How does a protein grip a row of beta strands whose surface mixes acidic side chains with small polar and nonpolar ones? Burying that surface rewards close packing, but charged groups that lose their water need new partners.

The target is a DUF4097 family beta strand repeat-containing protein from Streptomyces: MPTIRLIEAFVTLPAGSSLAVVTTSADTTVYGDLARLSVHSVSGDVTAQTVRVLETDTTSGDIAAETVTGELAARSVSGDVQVFSYQGDTANATTVSGDISLSATAQATGFITANSVSGDVHVTGAGHLTPRVHSVSGYALAH

The starting binder is a nanobody: EVQLVESGGGLVQAGGSLRLSCVASGINFDLYNMAWYRQPPGNERDWVATIWKGKTFYADSVKGRFTVSRDNAKNTLYLQMNSLEPEDTATYYCWDRSKNIWGQGTLVTVSS

A model of the two together, with the target as the first chain:
Amino acid sequence: MPTIRLIEAFVTLPAGSSLAVVTTSADTTVYGDLARLSVHSVSGDVTAQTVRVLETDTTSGDIAAETVTGELAARSVSGDVQVFSYQGDTANATTVSGDISLSATAQATGFITANSVSGDVHVTGAGHLTPRVHSVSGYALAH
Amino acid sequence: EVQLVESGGGLVQAGGSLRLSCVASGINFDLYNMAWYRQPPGNERDWVATIWKGKTFYADSVKGRFTVSRDNAKNTLYLQMNSLEPEDTATYYCWDRSKNIWGQGTLVTVSS
């Protein structure tokens, strides 16, 4: 029988670097500031601190970022998408059954689009913008 | 009936520390998705820190100085605030995202 081993990789990069990660089940956790983080995973969670451009695609992994300062492009089937401080100029978040929560600050500009089929969608702090939020069978609210 | 009550605010000199508490009352309270926000005088409410799915998240302005934690046995969320600056002056609120319930707030004043 094959033995399953837990593998952890630790990488140190200069501040403002770009990183692309492809996993199946490994979580990606980033501390510090990145210019770009691109993650493709099946079930691995993505956790980031401050990223200018966050591009993620998961099937069931959750996606969380403290601060996004430029662009958010997040897709998941059943994973949740959470951005606690959105200050960017373009956001697209799409799930099938995962929830989407994006809290914009006064610095946010441009366009926010957040869609789900059955997940709940909440965009807050975007009263100075016209966010486009939709869920086919879940709850969707922007304010 | 769930209520959130913040405490621990007060007047402190710059460089000082305070520990805020948010006690949840009610049956079957869940501290899984809880946050701290603050409202500086005359300004909008800003995100400070969150516990979400067992992980902690912080606004850039407080990172390294503030620590959010919880004590599930006491149904209490904490915010440890160190190296306080006058810009930290605000009313601090805790928020239970799953129930969309806010506390009443506790005032923190940091003097120079």

All structures and binding effects here, however plausible, are computed predictions and have not been measured. Numbering is sequential along each chain, not an antibody scheme. Every mutation is in the binder, and each mutant is compared with the parent, the best design so far.

## Mutant 1

In CDR3, R97 hydrogen-bonds to target S101, while K99 has no lasting contact. Is R97I with K99R predicted to be favourable for binding?

Result: Unfavourable. I97 only grazes target Q82 and S101, and R99 stays free. Binder K53 loses its salt bridge to target D62, and binder D60 its hydrogen bond to target T50. Lost polar contacts may explain the decline.

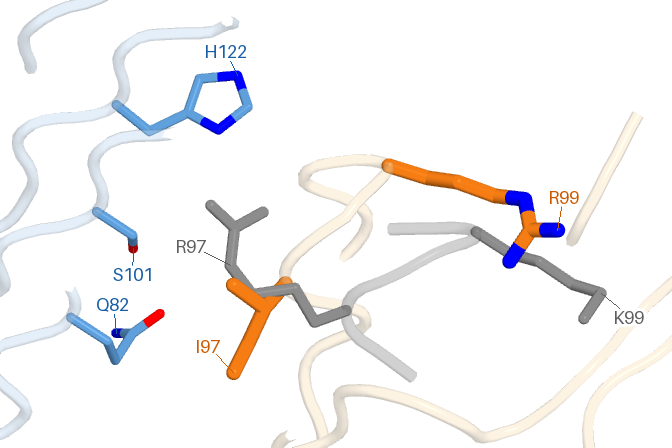
R97I and K99R near target Q82, S101 and H122, with old side chains gray, new ones orange and target residues blue. Here and below, any dashes link polar atoms that lie close in one sampled model; the description keeps to bonds found in a majority of the models.

## Mutant 2

W52 in CDR2 lies against target D62, A64, D80, Q82 and F84. Does combining W52M with R97L, at the S101 contact, leave less predicted affinity?

Result: Yes, far less. No reliable binding arrangement emerges. Methionine probably cannot replace the broad ring, though R97L may contribute.

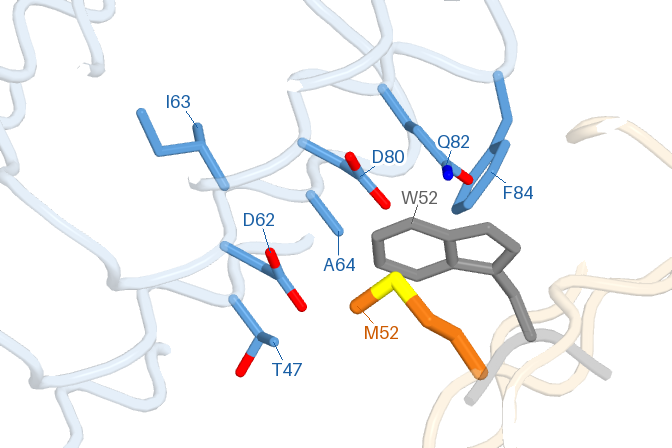
W52M near target D62, A64, D80, Q82 and F84.

## Mutant 3

F57 in CDR2 rests on target T47, A64, E66 and F84. Which way does F57E shift predicted affinity?

Result: Sharply downward. The model cannot place the binder with confidence. Glutamate likely sacrifices aromatic packing while bringing negative charge beside target E66.

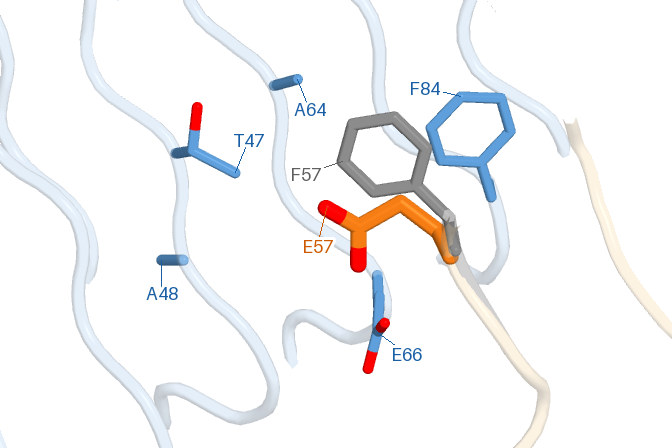
F57E, laid onto the parent's pose, near target T47, A64, E66 and F84.

## Mutant 4

In CDR2, K55 forms a salt bridge with target D45 and a hydrogen bond with T47; binder T56 brushes target E66. Would K55I with T56I be expected to raise or lower binding?

Result: Lower it greatly. The complex becomes uncertain. Isoleucine can make neither of lysine's polar contacts, a plausible cause, although the mutations are not separated.

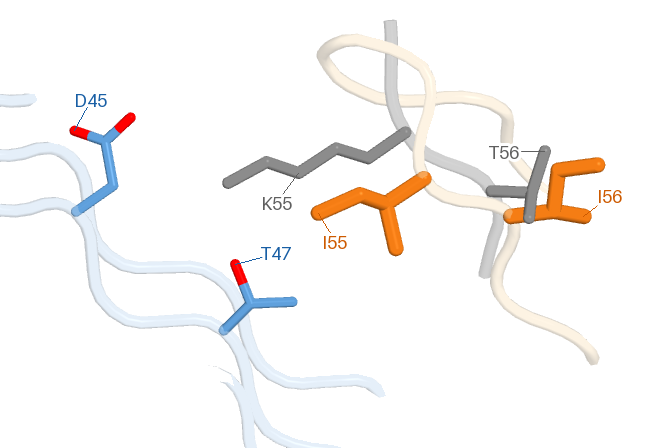
K55I and T56I near target D45 and T47.

## Mutant 5

Neither F29 in CDR1 nor N100 in CDR3 steadily touches the target. Following F29I and N100D, how does modelled binding compare with the parent's?

Result: It is better, and this mutant becomes the parent. Neither new residue makes steady contact, and binder R97 loses its bond to target S101, so the contacts do not explain the gain.

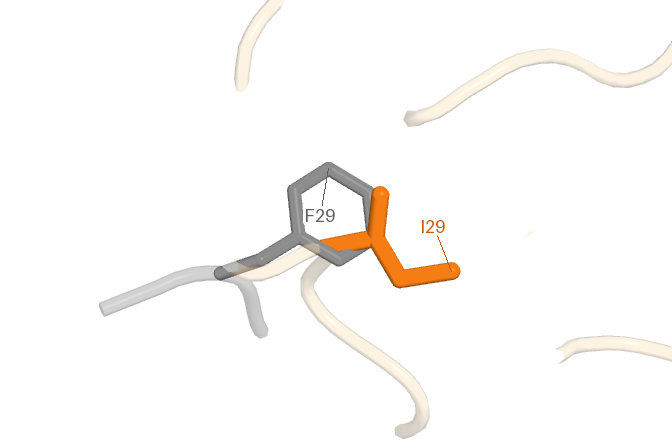
F29I, with no target residue close enough to draw.

## Mutant 6

In CDR2, K53 packs and forms salt bridges with target D62 and D80. Binder F57 covers the patch around target A64, and Y58's backbone hydrogen-bonds to target E66. Is predicted binding gained or reduced with K53R, F57V and Y58V?

Result: Greatly reduced. No dependable pose appears. Arginine keeps the charge, so losing the ring at 57 is a reasonable but unproven suspect.

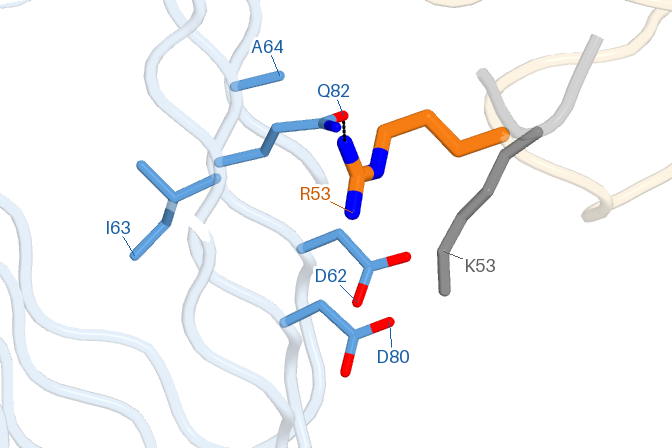
K53R near target D62, D80 and Q82.

## Mutant 7

K99 in CDR3 has no regular target partner. Is K99N predicted to be favourable or unfavourable?

Result: Neither; it looks neutral, and the parent stays. N99 also makes no steady contact, suggesting that this charge matters little.

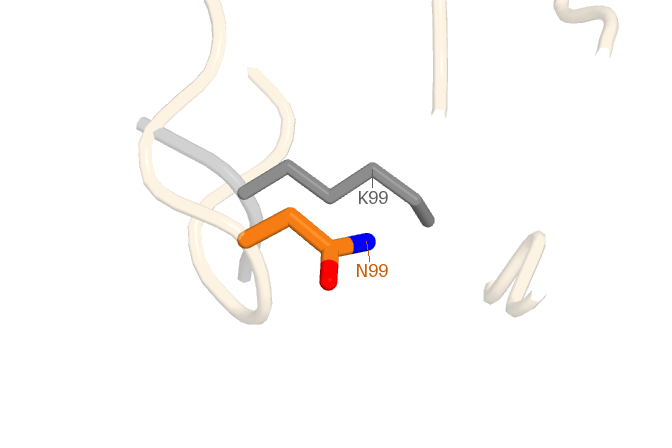
K99N, with no target residue near enough to show.

## Mutant 8

Binder T56 skims target E66, Y58 bonds to E66 through its backbone, and R97 now hydrogen-bonds to target Q82. Does the T56L, Y58S, R97Q mutant retain less predicted affinity?

Result: No, it holds more and becomes the parent. L56 and S58 keep the old contacts, and Q97 bonds to target S101. Binder W52 gains a hydrogen bond to target Q82, and binder W95 packs against target T124. The binder's W47 leaves target S85, and its K55 loses the D45 salt bridge. Shorter glutamine may free Q82 for W52, but no single mutation can be credited.

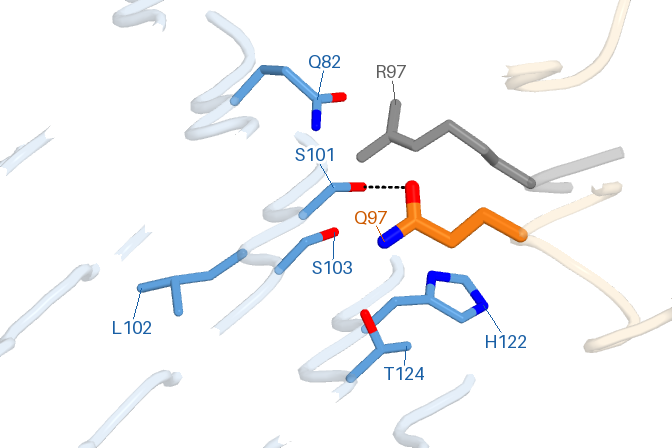
R97Q near target Q82, S101 and T124, with the old binder laid onto the new pose.

## Mutant 9

Binder S58 holds target E66 by its backbone, and Q97 bonds to target S101. Which way do the reversions S58Y and Q97R shift predicted affinity?

Result: Downward. Y58 keeps the backbone bond, but R97 hardly reaches target Q82. The D45 salt bridge returns, while the binder loses W52's hydrogen bond, W95's packing and K63's contact with target Q49. Since L56 remains, the earlier gain probably needs S58, Q97 or both.

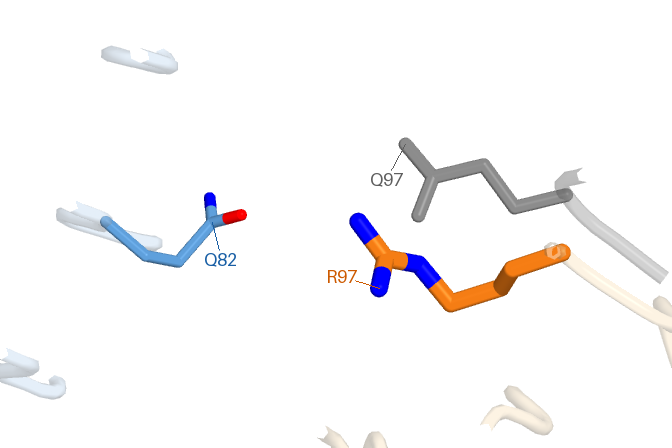
Q97R near target Q82, with the old binder laid onto the new pose.

## Mutant 10

Binder W52 spans its patch and hydrogen-bonds to target Q82; binder Q97 bonds to target S101. Would W52Y with Q97I be expected to raise or lower binding?

Result: Lower it considerably. Y52 keeps target A64, Q82 and F84 but loses D62, D80 and the hydrogen bond. I97 only brushes target Q82, S101 and H122. Reduced coverage and lost hydrogen bonds may both matter.

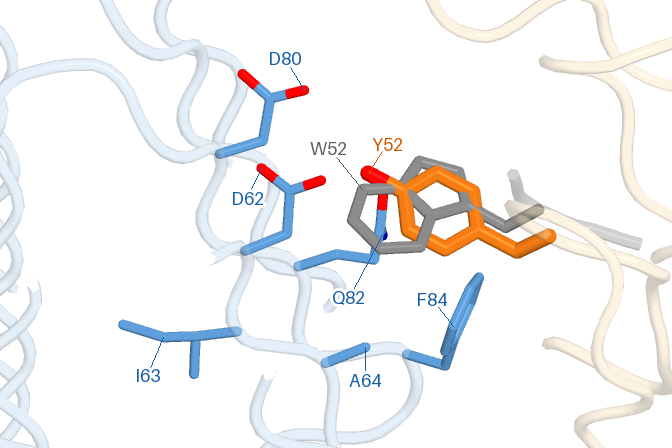
W52Y near target D62, A64, D80, Q82 and F84.

## Mutant 11

T50 in the binder's CDR2 sits against target F84. Following T50S, how does modelled binding compare?

Result: It is better, making this the parent. S50 still touches F84. Binder K55 regains target D45, while binder W95 leaves target T124. Removing a methyl group may let the neighbouring rings settle more comfortably.

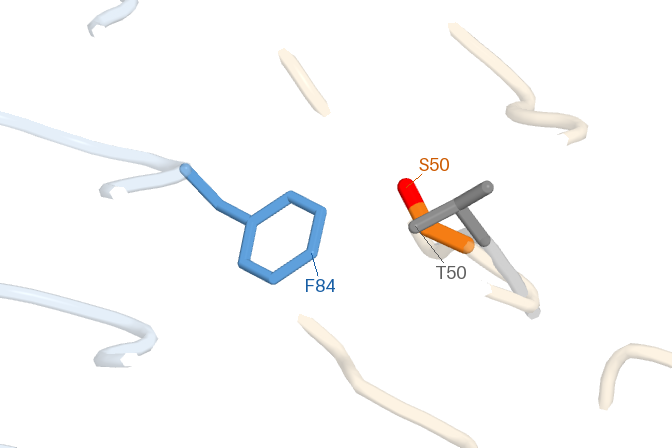
T50S beside target F84.

## Mutant 12

Binder K53 pairs with target D62 and D80, K55 with D45 and T47, and S58's backbone with E66. Is predicted binding gained or reduced with K53R, K55P and S58N?

Result: Much reduced. The binder's placement is unresolved. Proline removes a charge and constrains the backbone, possibly distorting CDR2, though the other mutations may share responsibility.

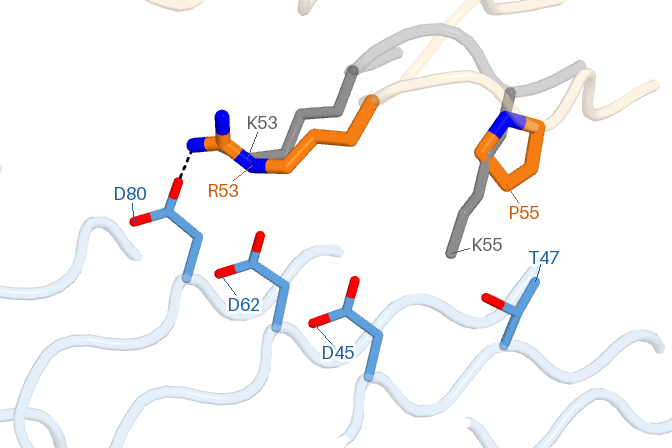
K53R and K55P near target D45, T47, D62 and D80.

## Mutant 13

Binder S50 touches target F84. Is S50R predicted to be favourable?

Result: Strongly unfavourable. R50 keeps F84 and forms a salt bridge with target E66, and nearby residues add contacts with target D45, Q49 and A65. However, binder W47 loses its packing on F84, and binder K53 its packing on D62 and D80. The long side chain probably displaces more valuable contacts than it creates.

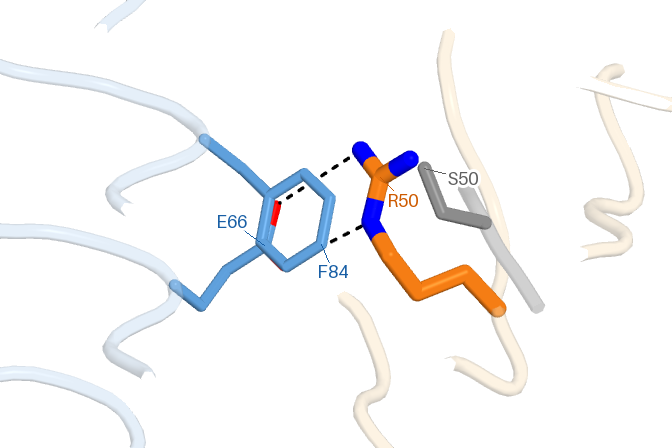
S50R near target E66 and F84.

## Mutant 14

Binder S50 and F57 both meet target F84, F57 also covering T47, A64 and E66; binder D100 grazes target L141. Does the S50N, F57L, D100E mutant retain less predicted affinity?

Result: Yes, much less. No trustworthy complex forms in the model. Crowding at 50 or losing the flat ring at 57 could account for this.

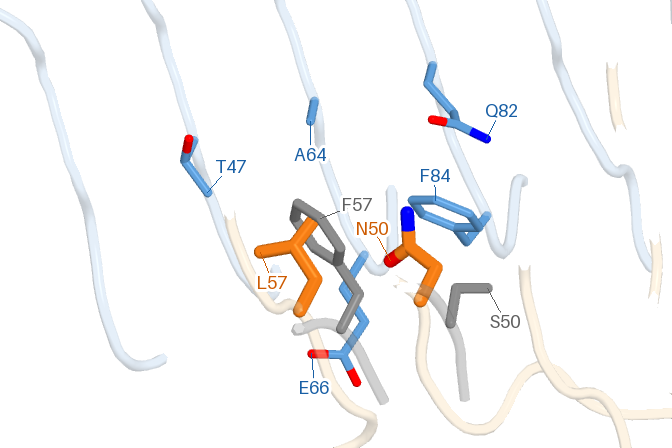
F57L and S50N near target T47, A64, E66, Q82 and F84.

## Mutant 15

Binder S50 adjoins target F84, K55 engages D45 and T47, and D100 lightly touches L141. Which way do S50Y, K55Q and D100N shift predicted affinity?

Result: Steeply downward. The pose is again uncertain. Tyrosine may overfill position 50, and glutamine lacks lysine's charge, but neither is tested alone.

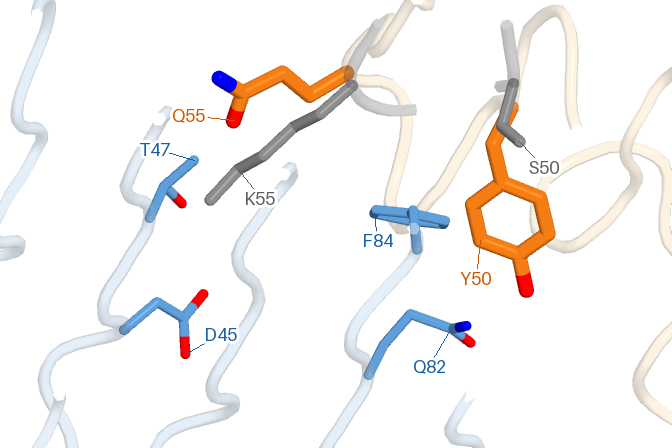
S50Y and K55Q near target D45, T47, Q82 and F84.

## Mutant 16

Binder W52 covers target D62, A64, D80, Q82 and F84, hydrogen-bonding to Q82. Would W52R be expected to raise or lower binding?

Result: Lower it substantially. R52 makes only a salt bridge with target D80, and binder K53 stops packing there. An ion pair apparently cannot replace tryptophan's broad contact.

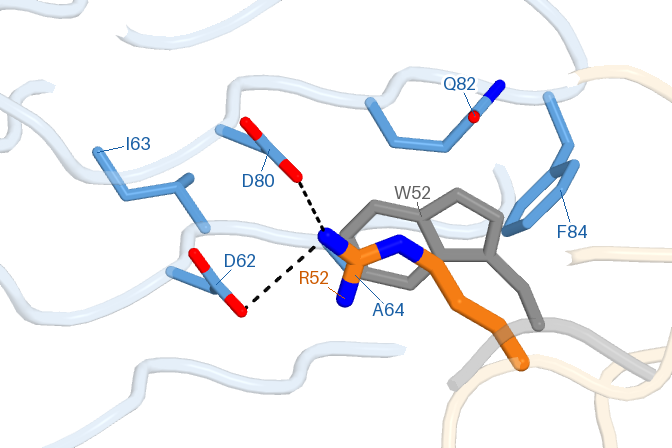
W52R near target D62, A64, D80, Q82 and F84.

## What the target wants

Mutant 11 is the best design, predicted to bind far better than the start. It carries F29I, T50S, T56L, Y58S, R97Q and N100D.

Final sequence: EVQLVESGGGLVQAGGSLRLSCVASGINIDLYNMAWYRQPPGNERDWVASIWKGKLFSADSVKGRFTVSRDNAKNTLYLQMNSLEPEDTATYYCWDQSKDIWGQGTLVTVSS

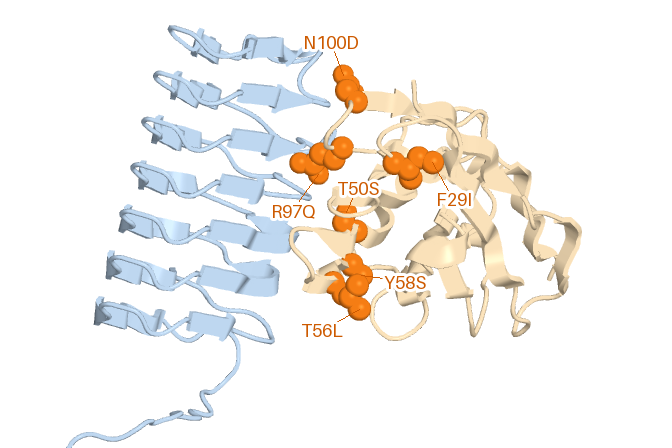
The final complex, with the target pale blue, the binder pale orange and side chains that differ from the start as orange spheres.

The predictions favor an interface carried mainly by CDR2. Binder W52 and F57 supply broad aromatic faces over target A64 and F84, with framework W47 alongside and a small serine at 50.

Around this core, they favor lysines at 53 and 55, facing target D62, D80 and D45, although neither is mutated alone. Target E66 takes a salt bridge from framework K63 and a backbone hydrogen bond from position 58, where serine suffices. At 97, neutral, polar glutamine appears to suit target Q82 and S101; it bonds to Q82 in the final model.

The predictions argue against replacing either CDR2 ring, enlarging position 50, removing the lysines' charge or, less certainly, making 97 hydrophobic. Above all, they disfavor buying a new salt bridge at the cost of established packing.